Side-chain swaps in a minibinder against a Xanthomonas XVIPCD protein

The surface covered by this binder is a patch of strands and neighboring loops on an XVIPCD domain-containing protein from Xanthomonas albilineans. It mixes nonpolar side chains with polar and charged ones, and the 70-residue minibinder lays two helices across it. All structures here are computed, so every effect on binding is a prediction rather than a measurement.

Target sequence: HPDHALNQSIRAQVERLHTRNGICPTNKTLDHLTASVALNARESGLARVDQLHFNADKSAILAERKSDGFDFLPRFSSTNIQQAMQTPPEQAYQQMAAETQRQADAQQMIQQQMAQSRQGPSQGR

Starting binder sequence: SRREEIRNEMQEVRIMRRAAVDYFKDTVRFLRKNGLFRDQLPDVKAAAKKHLDALDARLAELARELAAAN

The predicted pose of the binder on its target:
Amino acid sequence: HPDHALNQSIRAQVERLHTRNGICPTNKTLDHLTASVALNARESGLARVDQLHFNADKSAILAERKSDGFDFLPRFSSTNIQQAMQTPPEQAYQQMAAETQRQADAQQMIQQQMAQSRQGPSQGR
Amino acid sequence: SRREEIRNEMQEVRIMRRAAVDYFKDTVRFLRKNGLFRDQLPDVKAAAKKHLDALDARLAELARELAAAN
């Protein structure tokens, strides 16, 4: 499943973020934060997460997808830590899978419209 | 018409350019607020400059096409 690789990457990054800030996270913390960070990243349109940051008072985790050759601006998502710890990971993953499906359906609809537009004028002649 | 298509694309590029400028300003503000400014700004500025320069080049190209389209 495409979300699996993203989720594994985010979990490793959440752990590294905590340890480099002198915090030893529990598995419960990792499970909750990973799921909510993944959900919020997907909802913000991040196909990948290149780096995580704490905000200044460590109340939120900021996910960054760095700029690249297709999107010249960095994109961020924000995850409130207290809210993430109150959100069951299974619920967040279910919401993430639904969002992934919505994005895929919307993309397919756009591609069908583009293909129909190109074929429409050509097909008429 | 070809002229109308060129004008529409120019307007789309102008909208994208304004959005890119606004997003750059918001990104800089975000970086300062969250303590990421010193390490992140050079790369963000370079990415924004490259993107805006490409949009300005596209606008110049479209302006030449419009003048030629009669």

On the binder's first helix, Tyr23 rests on target Leu73 and hydrogen-bonds to the backbone of target Pro74, Phe30 covers target Leu62 and Phe76, and Asn34 also meets Leu62. On the second helix, Leu36, Val44 and His51 contact the target's His53, Pro74 and Phe72, respectively. Each mutant is made from the running best, initially this binder, and its swaps carry forward only if it takes over.

What does A20R do on the first helix? Computed binding goes down. Binder Ala20 has no steady target contact, and the mutant cannot be placed reliably, so the contacts leave the loss unexplained.

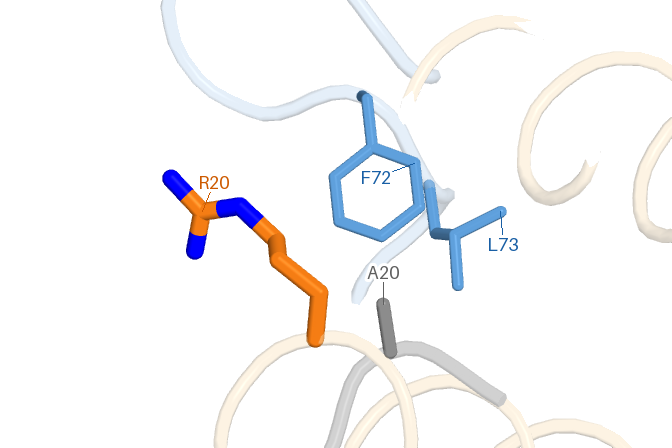
A20R is shown with the old side chain in gray, the new one in orange, and target Phe72 and Leu73 in blue. The close-ups each come from a single predicted structure, whose polar contacts are dashed; the description keeps to bonds found in a majority of the models.

How does T27F+F30M+H51V fare? It sends computed binding far down, and no dependable complex emerges. The binder loses the rings that meet target Leu62, Phe76 and Phe72, while gaining one on the first helix where Thr27 only grazes target Pro74 and Phe76. Either lost packing or added bulk could be responsible.

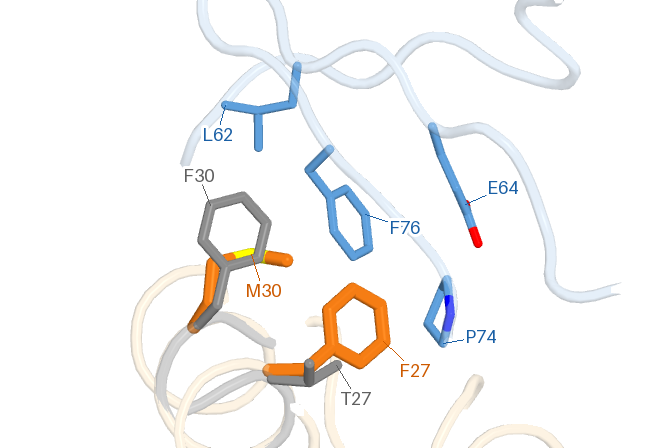
F30M and T27F, overlaid on the earlier pose, appear with target Leu62, Glu64, Pro74 and Phe76.

What follows from V44F? Computed binding drops sharply. Binder Val44 sits against target Pro74, whereas the phenylalanine version finds no convincing fit. A compact side chain probably suits the space beside that rigid proline better than a large ring.

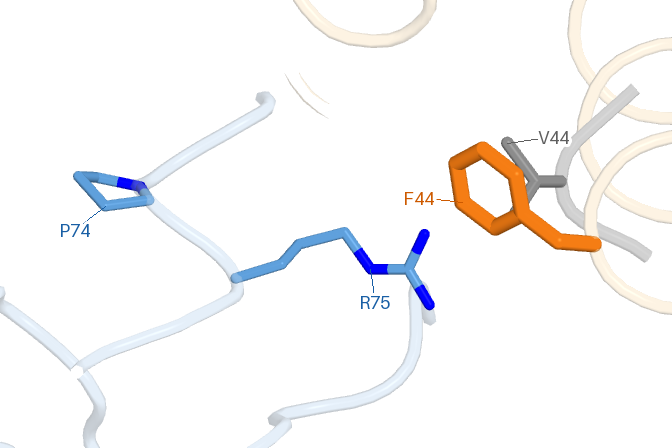
V44F is drawn beside target Pro74 and Arg75.

And T27W+L36S? Computed binding goes down steeply, leaving the binder's placement uncertain. Tryptophan is much larger than binder Thr27, and serine lacks the nonpolar reach that Leu36 extends to target His53. Their effects cannot be separated here.

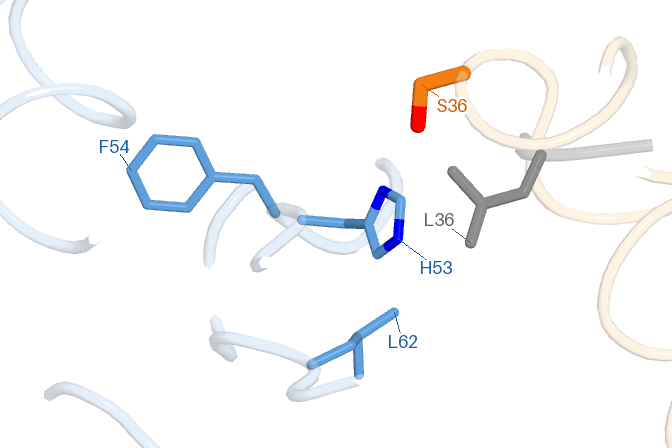
L36S, overlaid on the earlier pose, appears with target His53, Phe54 and Leu62.

What happens with V44W+A48F on the second helix? Computed binding goes down. Binder Val44 contacts target Pro74, and Ala48 brushes target Phe72 and Leu73; with two big rings there, no reliable arrangement appears. Crowding is plausible, though the contacts do not explain why the loss is smaller than with V44F.

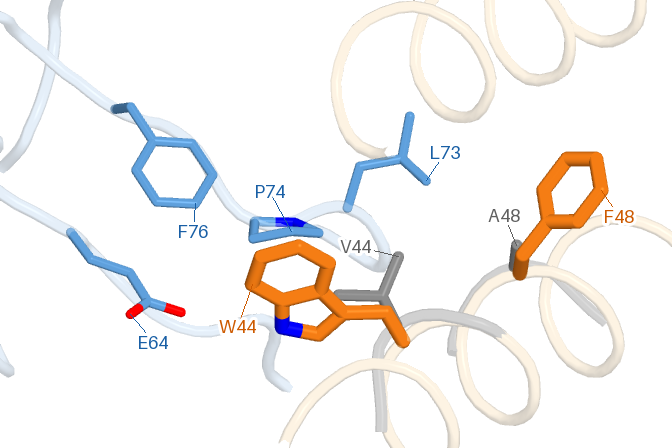
V44W and A48F, overlaid on the earlier pose, appear with target Glu64, Leu73, Pro74 and Phe76.

What does Y23R do? Computed binding goes up, making this mutant the running best. Binder Arg23 keeps tyrosine's contact with target Leu73 and its hydrogen bond to the Pro74 backbone, adding one to the Leu73 backbone and a salt bridge to target Asp71. Arginine pairs a long hydrocarbon stem with a charged, hydrogen-donating tip, and these gains apparently outweigh the like charges of target Arg65 and Arg75 nearby.

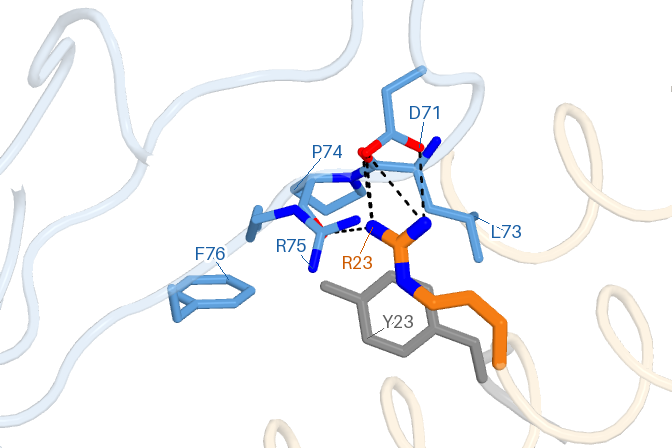
Y23R is shown with target Asp71, Leu73, Pro74, Arg75 and Phe76.

How does R23H+N34H+H51K compare? Computed binding falls a long way, with no trustworthy pose. Histidine, shorter and mostly neutral, is unlikely to reproduce the salt bridge from binder Arg23 to target Asp71. The side chains meeting target Leu62 and Phe72 change too, so the blame may be shared.

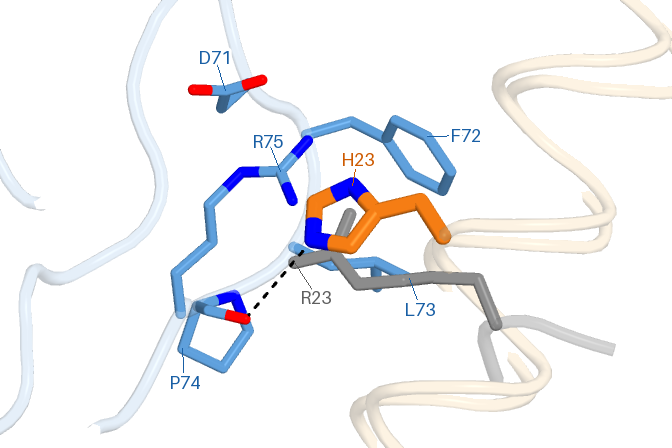
R23H is drawn with target Asp71, Phe72, Leu73, Pro74 and Arg75.

What about R23I+L36R+V44L? Computed binding goes far down, and the complex becomes uncertain. An isoleucine side chain cannot make the polar bonds of binder Arg23, Arg36 brings charge where leucine meets target His53 and Leu62, and Leu44 alters the shape facing target Pro74. Any of these could contribute.

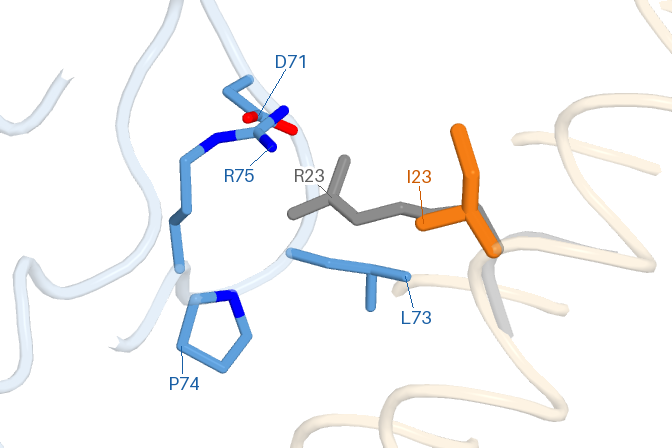
R23I, overlaid on the earlier pose, appears with target Asp71, Leu73, Pro74 and Arg75.

Where does A20V+F30L+L31M lead? It brings a large drop in computed binding. On the running best's first helix, Ala20 contacts target Phe72, Phe30 covers target Leu62 and Phe76, and Leu31 also meets Phe76. The replacements are all nonpolar yet yield no reliable pose, suggesting that shape matters as well as hydrophobicity.

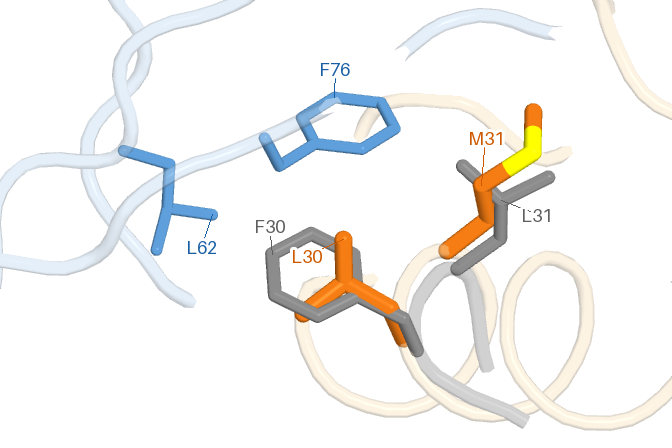
F30L and L31M, overlaid on the earlier pose, appear with target Leu62 and Phe76.

What is the effect of V44R? Computed binding goes down heavily. The fit of binder Val44 against target Pro74 gives way to an unsettled complex. Arginine and phenylalanine differ chemically but both outsize valine, which points to limited room.

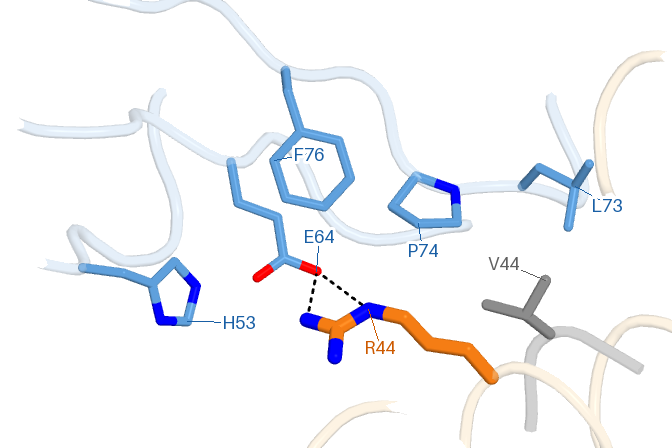
V44R is shown with target His53, Glu64, Leu73, Pro74 and Phe76.

How does L36T fare? Computed binding stays about level, and the swap is not kept. Binder Thr36 retains leucine's contact with target His53 but loses Leu62. Meanwhile binder Phe37 picks up both residues and Arg23 gains contact with target Arg75, which may compensate.

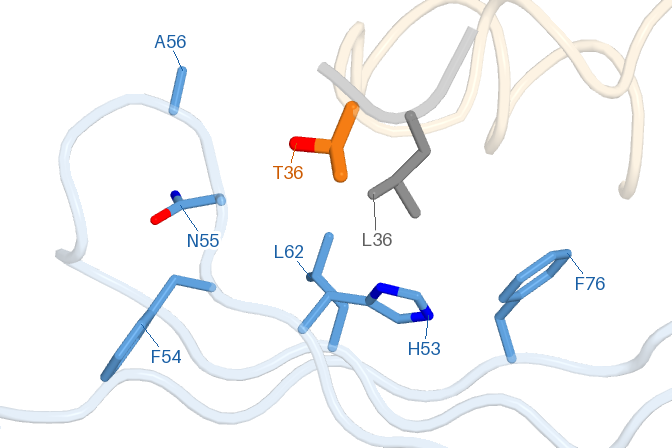
L36T is drawn with target His53, Phe54, Asn55, Ala56, Leu62 and Phe76.

What comes of A20W+A47V? Computed binding falls steeply, without a dependable pose. Binder Ala20 lies against target Phe72, while Ala47 on the second helix skims target Phe72 and Leu73. Tryptophan may crowd this loop, although its effect is not isolated.

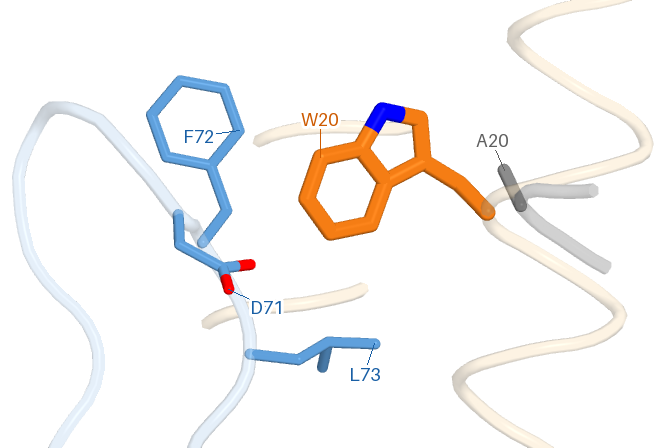
A20W appears beside target Asp71, Phe72 and Leu73.

What does T27Y do on its own? It takes computed binding far down. Binder Thr27 makes only glancing contact with target Leu73 and Pro74, yet the tyrosine mutant cannot be placed with confidence. Light contact apparently need not mean room for a ring.

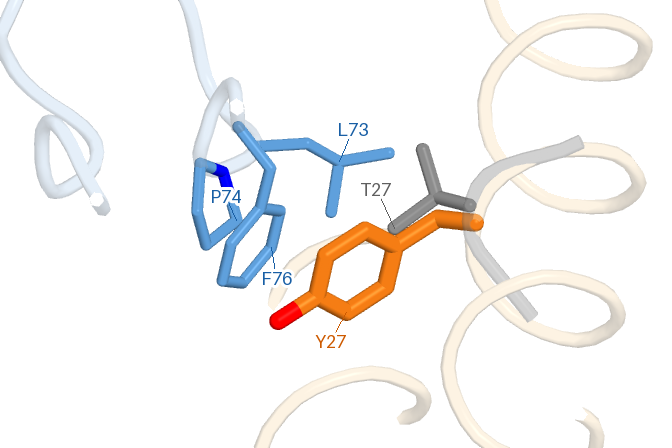
T27Y is shown with target Leu73, Pro74 and Phe76.

And L36E+Q40E on the second helix? Computed binding goes down. The binder shifts, and Glu36 trades target His53 and Leu62 for Asn55 and Ala56, hydrogen-bonding to the latter's backbone. Where binder Gln40 grazed target His53 and Glu64, Glu40 puts a negative charge near that glutamate. Repulsion may contribute, and the contacts gained by binder Phe37 and Arg23, as in L36T, seem insufficient.

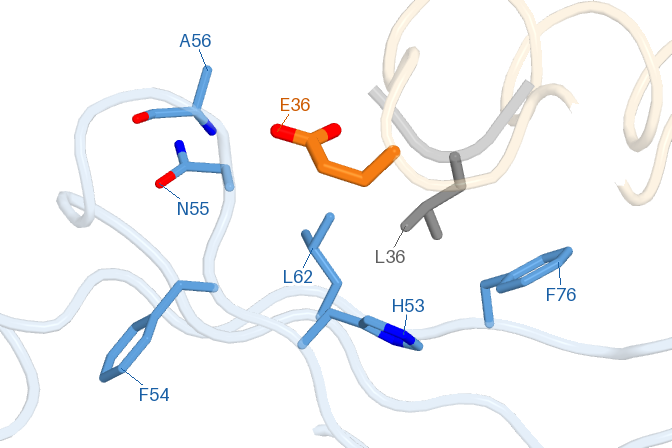
L36E is drawn with target His53, Phe54, Asn55, Ala56, Leu62 and Phe76.

What happens with N34Q+A47L? Computed binding rises, and both swaps join Arg23 in the running best. The longer binder Gln34 still meets target Leu62 and adds a hydrogen bond to target Ser78. Binder Leu47 lightly touches target Ser67 and Pro74 as well as Phe72 and Leu73, and Arg23 gains contact with Phe72. Neither swap can claim the credit alone.

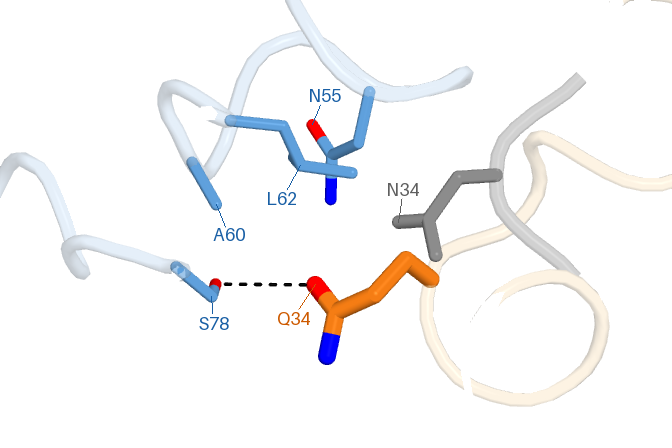
N34Q appears with target Asn55, Ala60, Leu62 and Ser78.

How does T27R+G35Y compare? Computed binding goes down sharply. Binder Arg27 meets target Phe72 in a shifted pose, while Tyr35, replacing a loop glycine that brushed target Ala56, finds no steady partner. Binder Arg23 loses its hydrogen bonds to the backbone of target Leu73 and Pro74, a likely cost of the shift.

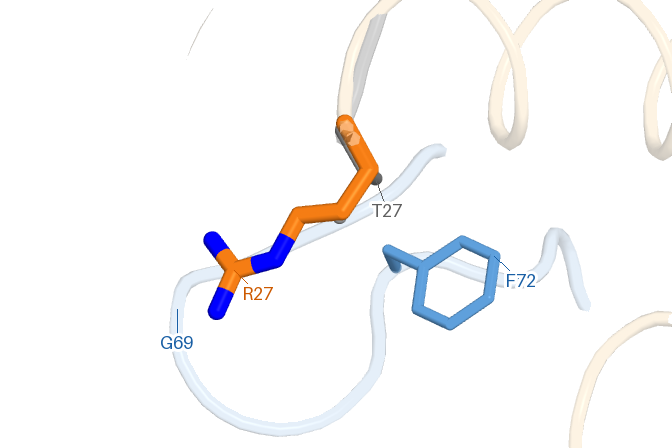
T27R is shown with target Gly69 and Phe72, with the old binder overlaid on the new pose.

What follows from R23Y+Q34H? Computed binding goes down. Binder Tyr23 lies against target Asp71, Phe72 and Leu73 and hydrogen-bonds to Asp71, but lacks arginine's salt bridge and backbone bonds. Binder His34 keeps target Leu62 and loses the bond to Ser78. Either loss could matter.

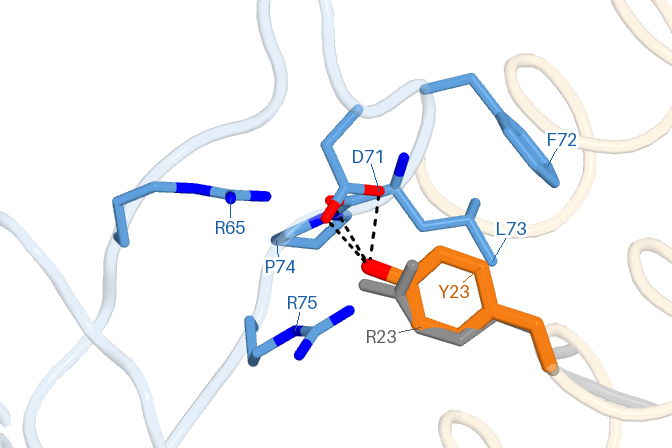
R23Y is drawn with target Arg65, Asp71, Phe72, Leu73, Pro74 and Arg75.

What about R23Y alone? Again computed binding declines. Binder Tyr23 makes the same contacts as in the previous mutant, now with Gln34 retained. This isolates position 23 and suggests that a hydrogen bond to target Asp71 cannot replace arginine's combination of charge pairing and backbone bonding.

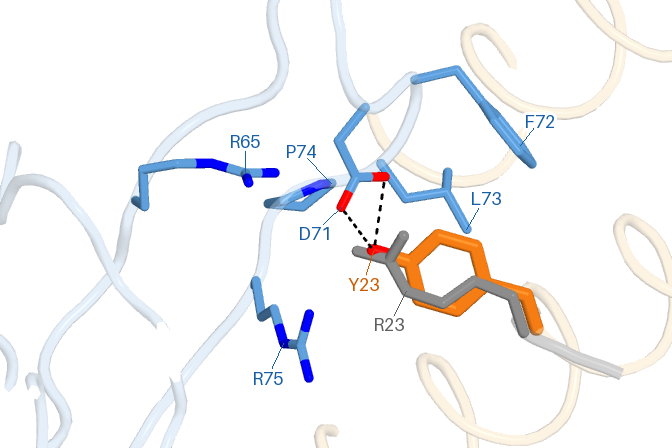
R23Y appears beside target Arg65, Asp71, Phe72, Leu73, Pro74 and Arg75.

What does Q34N+L41Y+H51Y do? Computed binding goes up, and the mutant becomes the running best. Binder Asn34 stays on target Leu62, giving up the Ser78 bond while its backbone hydrogen-bonds to that of target Ala56. On the second helix, position 41 has no steady target contact before or after, and Tyr51 meets target Phe72 as histidine did. Its larger ring may pack better, but no swap is isolated.

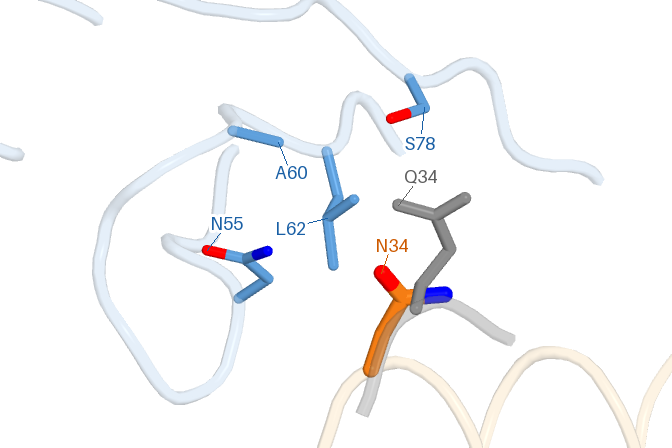
Q34N is shown with target Asn55, Ala60, Leu62 and Ser78.

This mutant is the best overall, with computed binding far above the start. It carries Y23R+L41Y+A47L+H51Y, position 34 having returned to asparagine, and its interface is predicted with confidence.

Final binder sequence: SRREEIRNEMQEVRIMRRAAVDRFKDTVRFLRKNGLFRDQYPDVKALAKKYLDALDARLAELARELAAAN

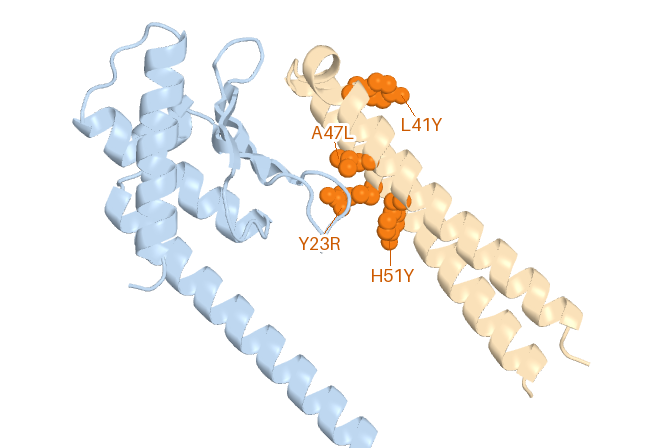
The whole final complex shows the target in pale blue and the binder in pale orange, with side chains that differ from the start as orange spheres.

What does this target want from a binder? The predictions favor arginine at binder position 23, pairing with target Asp71 and bonding to the backbone of Leu73 and Pro74. Around it they favor nonpolar cover: binder Phe30, Leu31 and Leu36 over the strand surface of target His53, Leu62 and Phe76, with threonine tolerated at 36. Binder Asn34 by target Ala56 and Leu62, Leu47 on target Ser67, and Tyr51 on target Phe72 complete the interface, though their support comes only from combined swaps.

The predictions also favor keeping binder Ala20, Thr27 and Val44 compact beside the target loop from Phe72 to Pro74, since every mutant that enlarges one of them lowers computed binding. They argue against rings or long charged side chains at those positions, and against paired glutamates at binder positions 36 and 40, the latter close to target Glu64.